# A nanobody against a cupin domain, side chain by side chain

A phenylalanine sits on a strand of this target, next to a tyrosine, and the nanobody gathers loop and framework side chains around its ring. The target is a quercetin 2,3-dioxygenase C-terminal cupin domain-containing protein from Flavobacteriia. Every structure and binding change described here is a computer prediction, not an experimental observation.

Target sequence: MHNDLALDVITFKVANSYKTNYETKENDSNKLIHRAYFKSNVLIVSDAISKDYSQIDTFVIYICTEVFVKVLLENKEYELAMGETILIPASIKKLELVPEKKSKLLEVYL

Starting nanobody: EVQLQASGGGFVQPGGSLRLSCAASGATSRILVMGWFRQAPGKEREFVSAILVGRIDIHYYADSVKGRFTISRDNSKNTVYLQMNSLRAEDTATYYCAWLILDEDFNLYSYWGQGTQVTVSS

Structure prediction before any mutation:
Amino acid sequence: MHNDLALDVITFKVANSYKTNYETKENDSNKLIHRAYFKSNVLIVSDAISKDYSQIDTFVIYICTEVFVKVLLENKEYELAMGETILIPASIKKLELVPEKKSKLLEVYL
Amino acid sequence: EVQLQASGGGFVQPGGSLRLSCAASGATSRILVMGWFRQAPGKEREFVSAILVGRIDIHYYADSVKGRFTISRDNSKNTVYLQMNSLRAEDTATYYCAWLILDEDFNLYSYWGQGTQVTVSS
Repeated sequence: MHNDLALDVITFKVANSYKTNYETKENDSNKLIHRAYFKSNVLIVSDAISKDYSQIDTFVIYICTEVFVKVLLENKEYELAMGETILIPASIKKLELVPEKKSKLLEVYL
Repeated sequence: EVQLQASGGGFVQPGGSLRLSCAASGATSRILVMGWFRQAPGKEREFVSAILVGRIDIHYYADSVKGRFTISRDNSKNTVYLQMNSLRAEDTATYYCAWLILDEDFNLYSYWGQGTQVTVSS
């Protein structure tokens, strides 16, 4: 048997296909993939939230999957629109996510 | 279904070079990350390099390989490469590629395959 062919697939469906409340808490990281090589969470961002990555030694990737979120880090502001991706370098441990209306991000790190 | 195959490993003297390839077979949606990792015997797996795929690709390197390794990709072949120059004994490891893929419904999939052995001779 080829153990290297084992795939760790986590399927996360958009709200209209599933009940919106079954495992997702707004303004919190909700686990999607936490295996082998990548860890990923989903965030439903309805209010400004602060992130602290002091316990993570690598970069963090955000992908905006619904609407739009501003990423505030240090004295800089970055807009992240639906479909866009931003890398947060490992040296940046704290940031703020600010929505204009309820938005959705994927959060990925190693 | 996506399957990844890393290749290009081998034996090389210190200071030498190798080029690793990681090719995907099967249909792929949107590739977010093409990553290289390595594991030496008795050690934990460590991150080596990655491409974040977007409007502009972002290339990221572990500090231990910056300036010596270059990551690149070929979109037409769904292939990522790792050019490894100025190889050292501590680069000896099994090298693995792992990809993160996003489908049209924003489902995330992680894939990885067998590694390829790199031995910097002593």

Numbering runs sequentially along each chain, without an antibody scheme. The phenylalanine is target F38, part of a largely hydrophobic face that includes Y37, F59, I61, I63 and L87. Replacements always refer to the nanobody, and each trial builds on the running best.

## CDR2 and its CDR3 neighbors

Trial 1 is L52I+D105G. Nanobody L52 rests on target I61 and L87, while D105 has no lasting contact. The predicted outcome is a gain of affinity, making this the running best. I52 keeps both partners and adds target F59, and G105 stays free. Isoleucine's branching may suit this hydrophobic patch, though the glycine could also contribute.

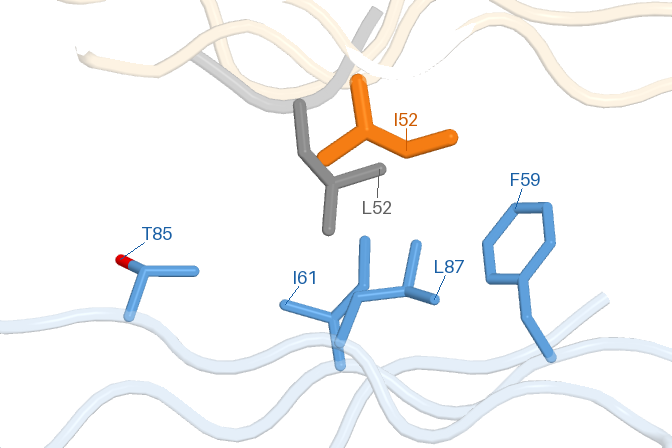
L52I beside target F59, I61 and L87, with the old side chain gray, the new one orange and target residues blue. Only one of the repeated predictions is pictured each time, with dashes for its possible hydrogen bonds; a bond that most other predictions lack is treated as absent in the text.

Trial 2 is I52T+N107Q. I52 lies against target F59, I61 and L87, and N107 now just grazes target F12. Predicted affinity falls relative to the running best. The pose shifts and Q107 has no stable partner. T52 keeps the same neighbors, but its hydroxyl is probably a poor match for them.

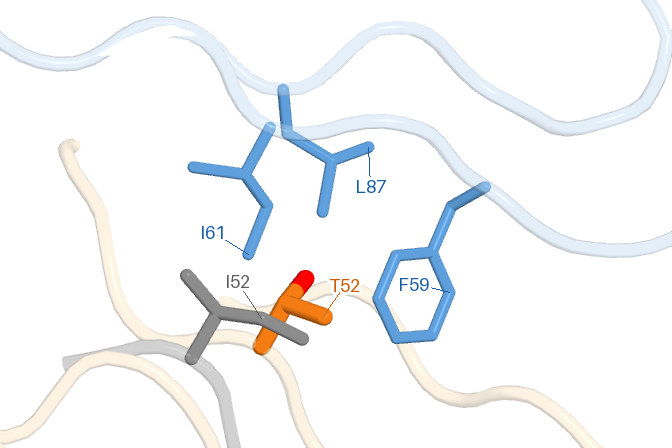
I52T with target F59, I61 and L87.

## CDR3 across the strands

Trial 3 is F106R+Y109H. F106 covers target T65, M82 and G83, while Y109 has no persistent contact. The variant is dropped, as it is predicted to bind far worse. No reliable pose emerges, so there are no new contacts to read. Putting a charge where a nonpolar ring sat is one plausible cause.

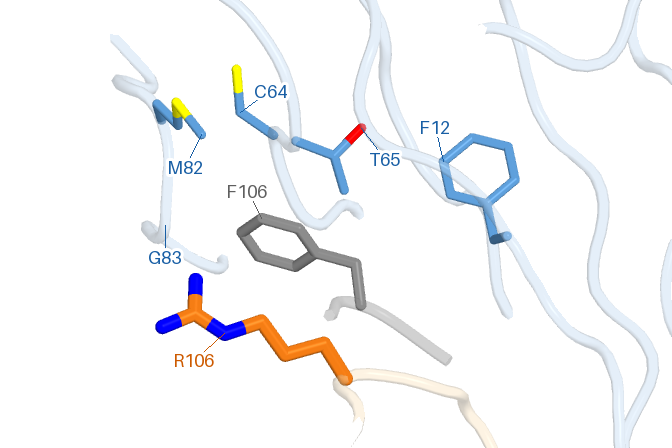
F106R laid onto the earlier pose, near target T65, M82 and G83.

Trial 4 is L108E+Y111G. L108 leans on target L106, and Y111 brushes target A6. The prediction is a loss of affinity. E108 still meets target L106 and hydrogen-bonds to target S40, but G111 is detached, the pose moves, and nanobody F106 leaves target G83. The new bond may not repay the cost of taking a carboxylate out of water.

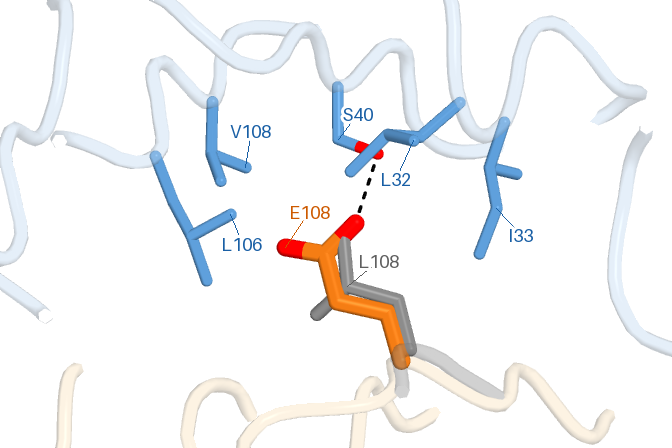
L108E near target S40 and L106, with the old binder laid onto the new pose.

Trial 5 is L102F+F106Y. L102 lightly touches target I63 and L106, and F106 spans target T65, M82 and G83. Modelled affinity goes down. F102 finds no steady partner and Y106 keeps only target T65. Nanobody R30 also loses its hydrogen bond to target T85, and I52 loses target F59. Extra bulk at 102 or the hydroxyl at 106 may spoil the fit.

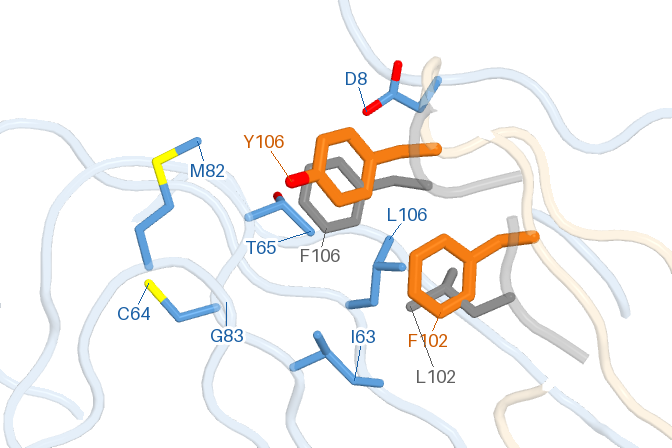
F106Y+L102F near target I63, T65, M82 and L106.

Trial 6 is V33Y+N107P. V33, in CDR1, sits against target F38, and N107 skims target F12. This variant is expected to bind far worse and is discarded. It has no dependable pose. Tyrosine could crowd target F38, or proline could distort CDR3.

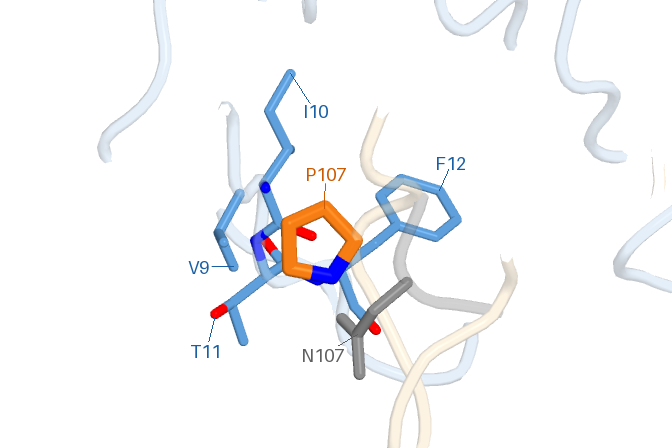
N107P laid onto the earlier pose, beside target T11 and F12.

Trial 7 is F106Q+Y111E. It replaces the ring over target T65, M82 and G83, and the tyrosine brushing target A6. The computed result is weaker binding. In a shifted pose, Q106 only grazes target F12 and T65, and E111 holds no contact. A flexible amide probably cannot replace the ring's broad surface.

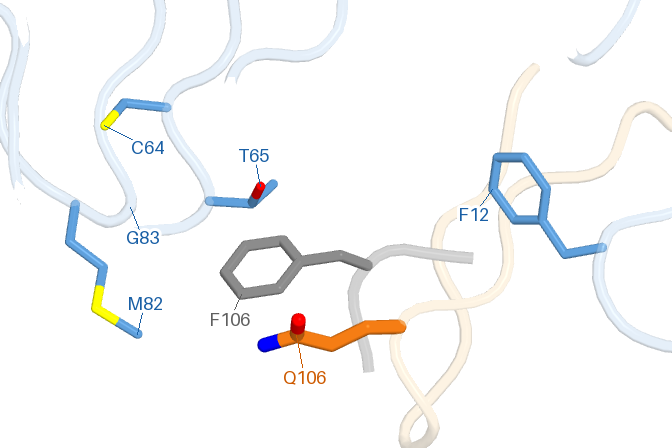
F106Q with target F12, T65, M82 and G83.

Trial 8 is L102I+S110D. L102 has light contact with target I63 and L106, as does S110 with target L7, D8 and F38. Predicted affinity rises, and both replacements enter the running best. The pose adjusts, with I102 touching much what leucine did. D110 settles against target I33 and F38 and forms a salt bridge with target R35. That charge pair is the likeliest source of the gain.

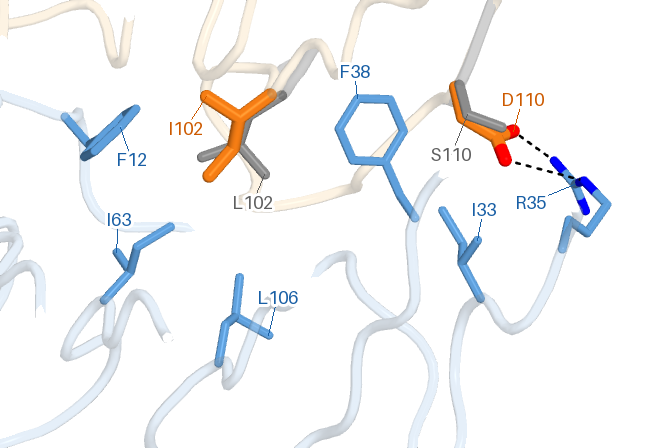
S110D+L102I near target I33, R35, F38 and I63, with the old binder laid onto the new pose.

Trial 9 is W99Y+F106M. W99 skims target F38, and F106 now rests on target I63 and T65. The variant is predicted to bind worse and is set aside. Y99 still skims target F38, but M106 keeps only target T65. The pose moves, and nanobody Y60 loses a hydrogen bond to the backbone of target A90. Methionine is hydrophobic but may lack the breadth needed here.

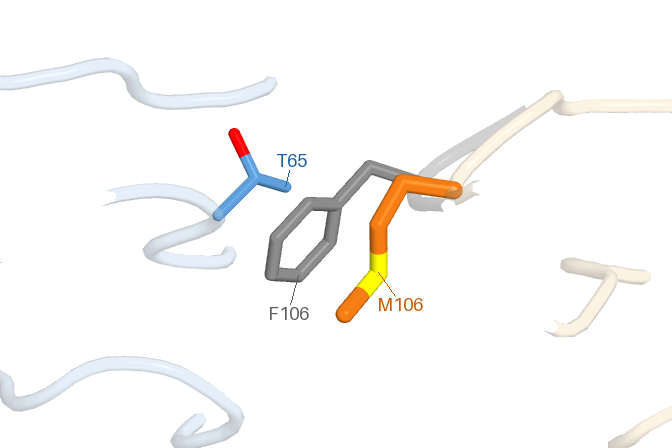
F106M beside target T65, with the old binder laid onto the new pose.

## The patch around target F59

Trial 10 is A50Y+I52V. Both old residues contact target F59, and I52 also reaches target I61 and L87. The predicted outcome is reduced affinity. Y50 meets target L110 instead, and V52 loses target I61. As the pose shifts, nanobody V33 leaves target F38 and R45 leaves target A36. Tyrosine may be too large for its space, and valine too short.

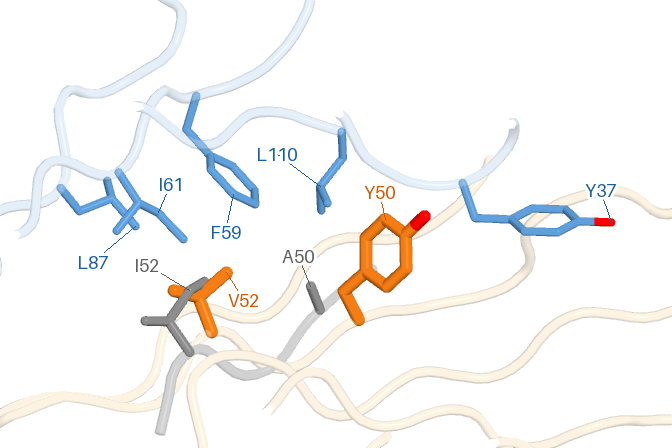
I52V+A50Y among target F59, I61, L87 and L110.

## Positions along CDR3

Trial 11 is G105D+D110S, restoring two starting residues. G105 brushes target A15, and D110 contacts target I33 and F38 while pairing with R35. Computed affinity drops. In the altered pose, D105 has no partner and S110 keeps only target F38, although nanobody L108 gains target F12. The missing salt bridge is a likely reason.

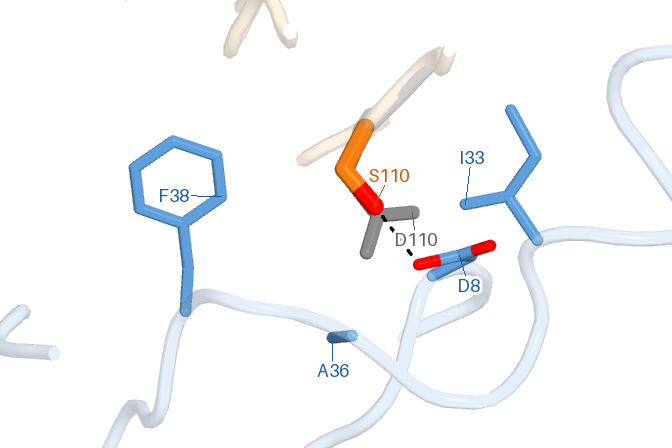
D110S near target I33 and F38, with the old binder laid onto the new pose.

Trial 12 is I31V+I102L. I31 has no regular contact, and I102 grazes target I63 and L106. The prediction shows no real gain or loss, so the running best stands. Both new residues behave like the old ones, though nanobody R45 loses its packing against target A36. Leucine and isoleucine look interchangeable at 102, which points to D110 as the useful half of trial 8.

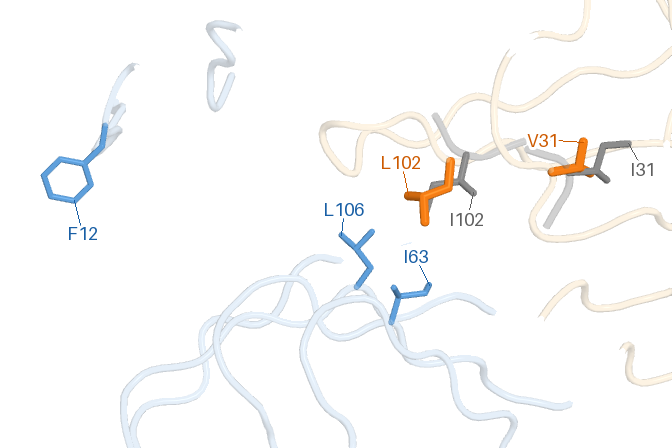
I102L+I31V, with target F12, I63 and L106.

Trial 13 is I102E+G105A. The old residues touch lightly, I102 at target I63 and L106, and G105 at target A15. A large loss of affinity is predicted. The pose changes and neither new residue holds a contact. Glutamate may be unwelcome beside hydrophobic side chains, or the loop may need glycine's flexibility.

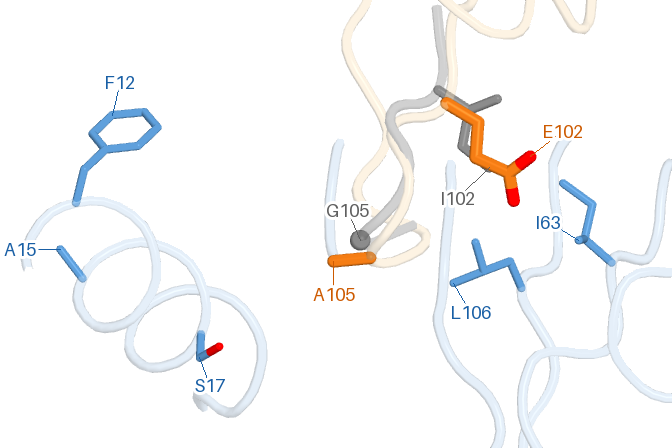
I102E+G105A near target A15, I63 and L106.

## CDR1 and the neighboring loops

Trial 14 is R30N+F106W. By now R30 has no steady partner, while F106 lies on target I63 and T65. Predicted affinity increases, giving a new running best. N30 also stays clear of the target, and W106 keeps both contacts and adds target G83. The larger ring system probably covers this patch more fully, though its effect is not isolated.

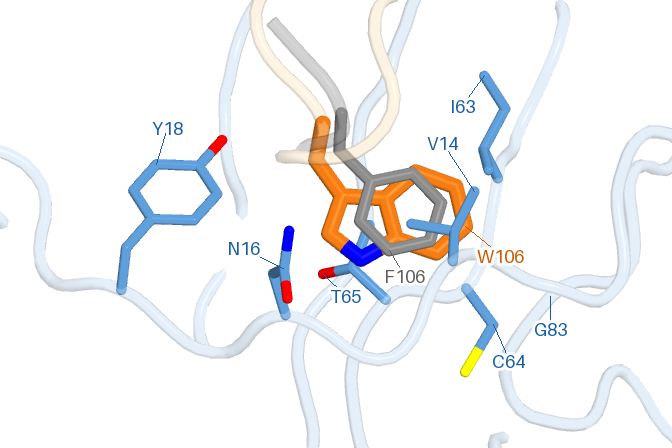
F106W with target I63, T65 and G83.

Trial 15 is L32R+I56F. L32 presses against target I63, and I56 makes no lasting contact. The variant is rejected, with much weaker predicted binding. R32 keeps target I63 and hydrogen-bonds to target T85 and the G83 backbone, while F56 stays free. The pose shifts and some contacts form elsewhere, but nanobody V33, F37 and R45 lose their links to target F38, Y37 and A36, respectively. The new bonds may come at the expense of the central fit.

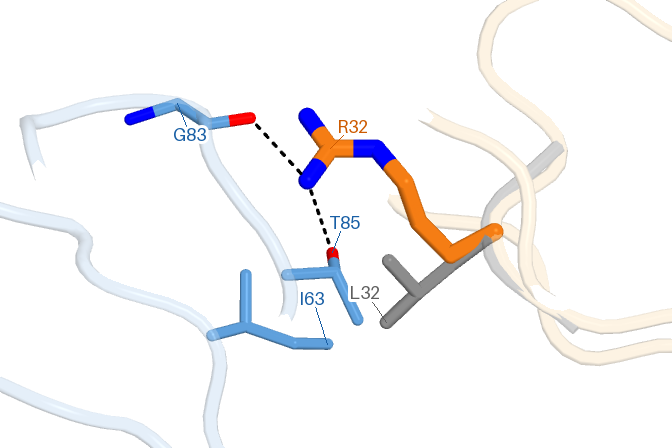
L32R near target I63, G83 and T85, with the old binder laid onto the new pose.

Trial 16 is N30D+D110T. N30 has no stable contact, and D110 sits against target I33 and F38, paired with R35. The predicted outcome is a steep loss of affinity. D30 reaches target F12, while T110 keeps only target F38. Contacts reshuffle in a new pose, with nanobody L32 leaving target I63. As with serine, a neutral residue at 110 forfeits the salt bridge, which probably contributes.

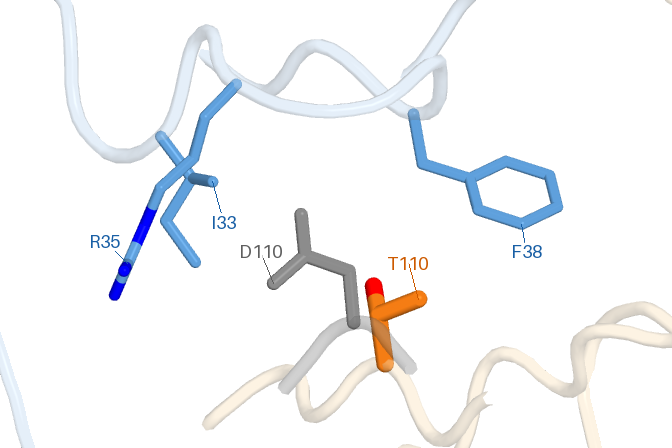
D110T with target I33, R35 and F38.

Trial 17 is R55F+G105H. Neither old residue steadily touches the target in the running best. Modelled affinity falls sharply. The pose moves, with F55 brushing target V9 and I10, and H105 brushing target A15. These faint contacts do not explain the loss.

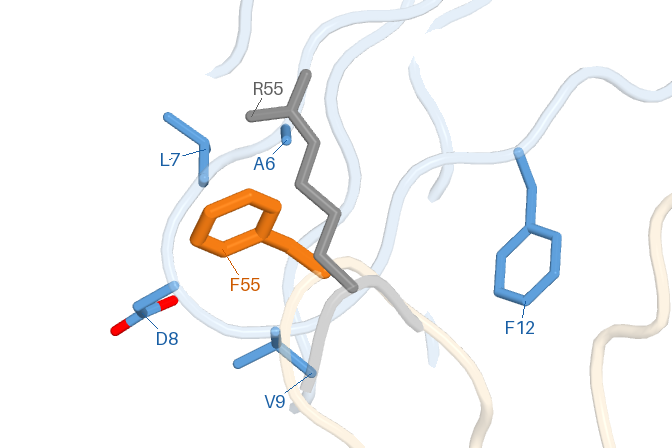
R55F near target D8, V9 and F12.

## The whole interface

The best design comes from trial 14 and carries R30N+L52I+L102I+D105G+F106W+S110D. It is predicted to bind far better than the starting nanobody, with moderate confidence in the modelled interface.

Final nanobody: EVQLQASGGGFVQPGGSLRLSCAASGATSNILVMGWFRQAPGKEREFVSAIIVGRIDIHYYADSVKGRFTISRDNSKNTVYLQMNSLRAEDTATYYCAWLIIDEGWNLYDYWGQGTQVTVSS

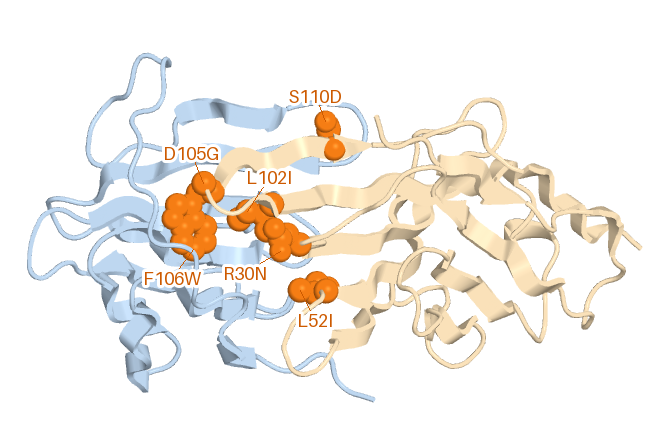
The final complex, with the target pale blue, the nanobody pale orange and side chains that differ from the start as orange spheres.

## What this target wants

The predictions favor a close-fitting hydrophobic surface. Nanobody V33, A98 and L100 surround target F38, while framework F37, R45, Y96 and W112 meet target Y37. Framework F47 and Y60 join A50 and I52 around target F59. Most of these positions were never varied, so their importance is inferred from contacts.

Among the varied positions, the predictions favor isoleucine at 52 for target F59, I61 and L87, tryptophan at 106 for target I63, T65 and G83, and aspartate at 110 opposite target R35. They also favor keeping leucine at 32 and 108, leucine or isoleucine at 102, small side chains at 33 and 50, and glycine at 105.

They disfavor charges at the hydrophobic positions 32, 102, 106 and 108, even where new hydrogen bonds form, along with shorter side chains at 52 and the loss of the charge at 110. Because every replacement came with a partner, these single-position preferences remain inferences.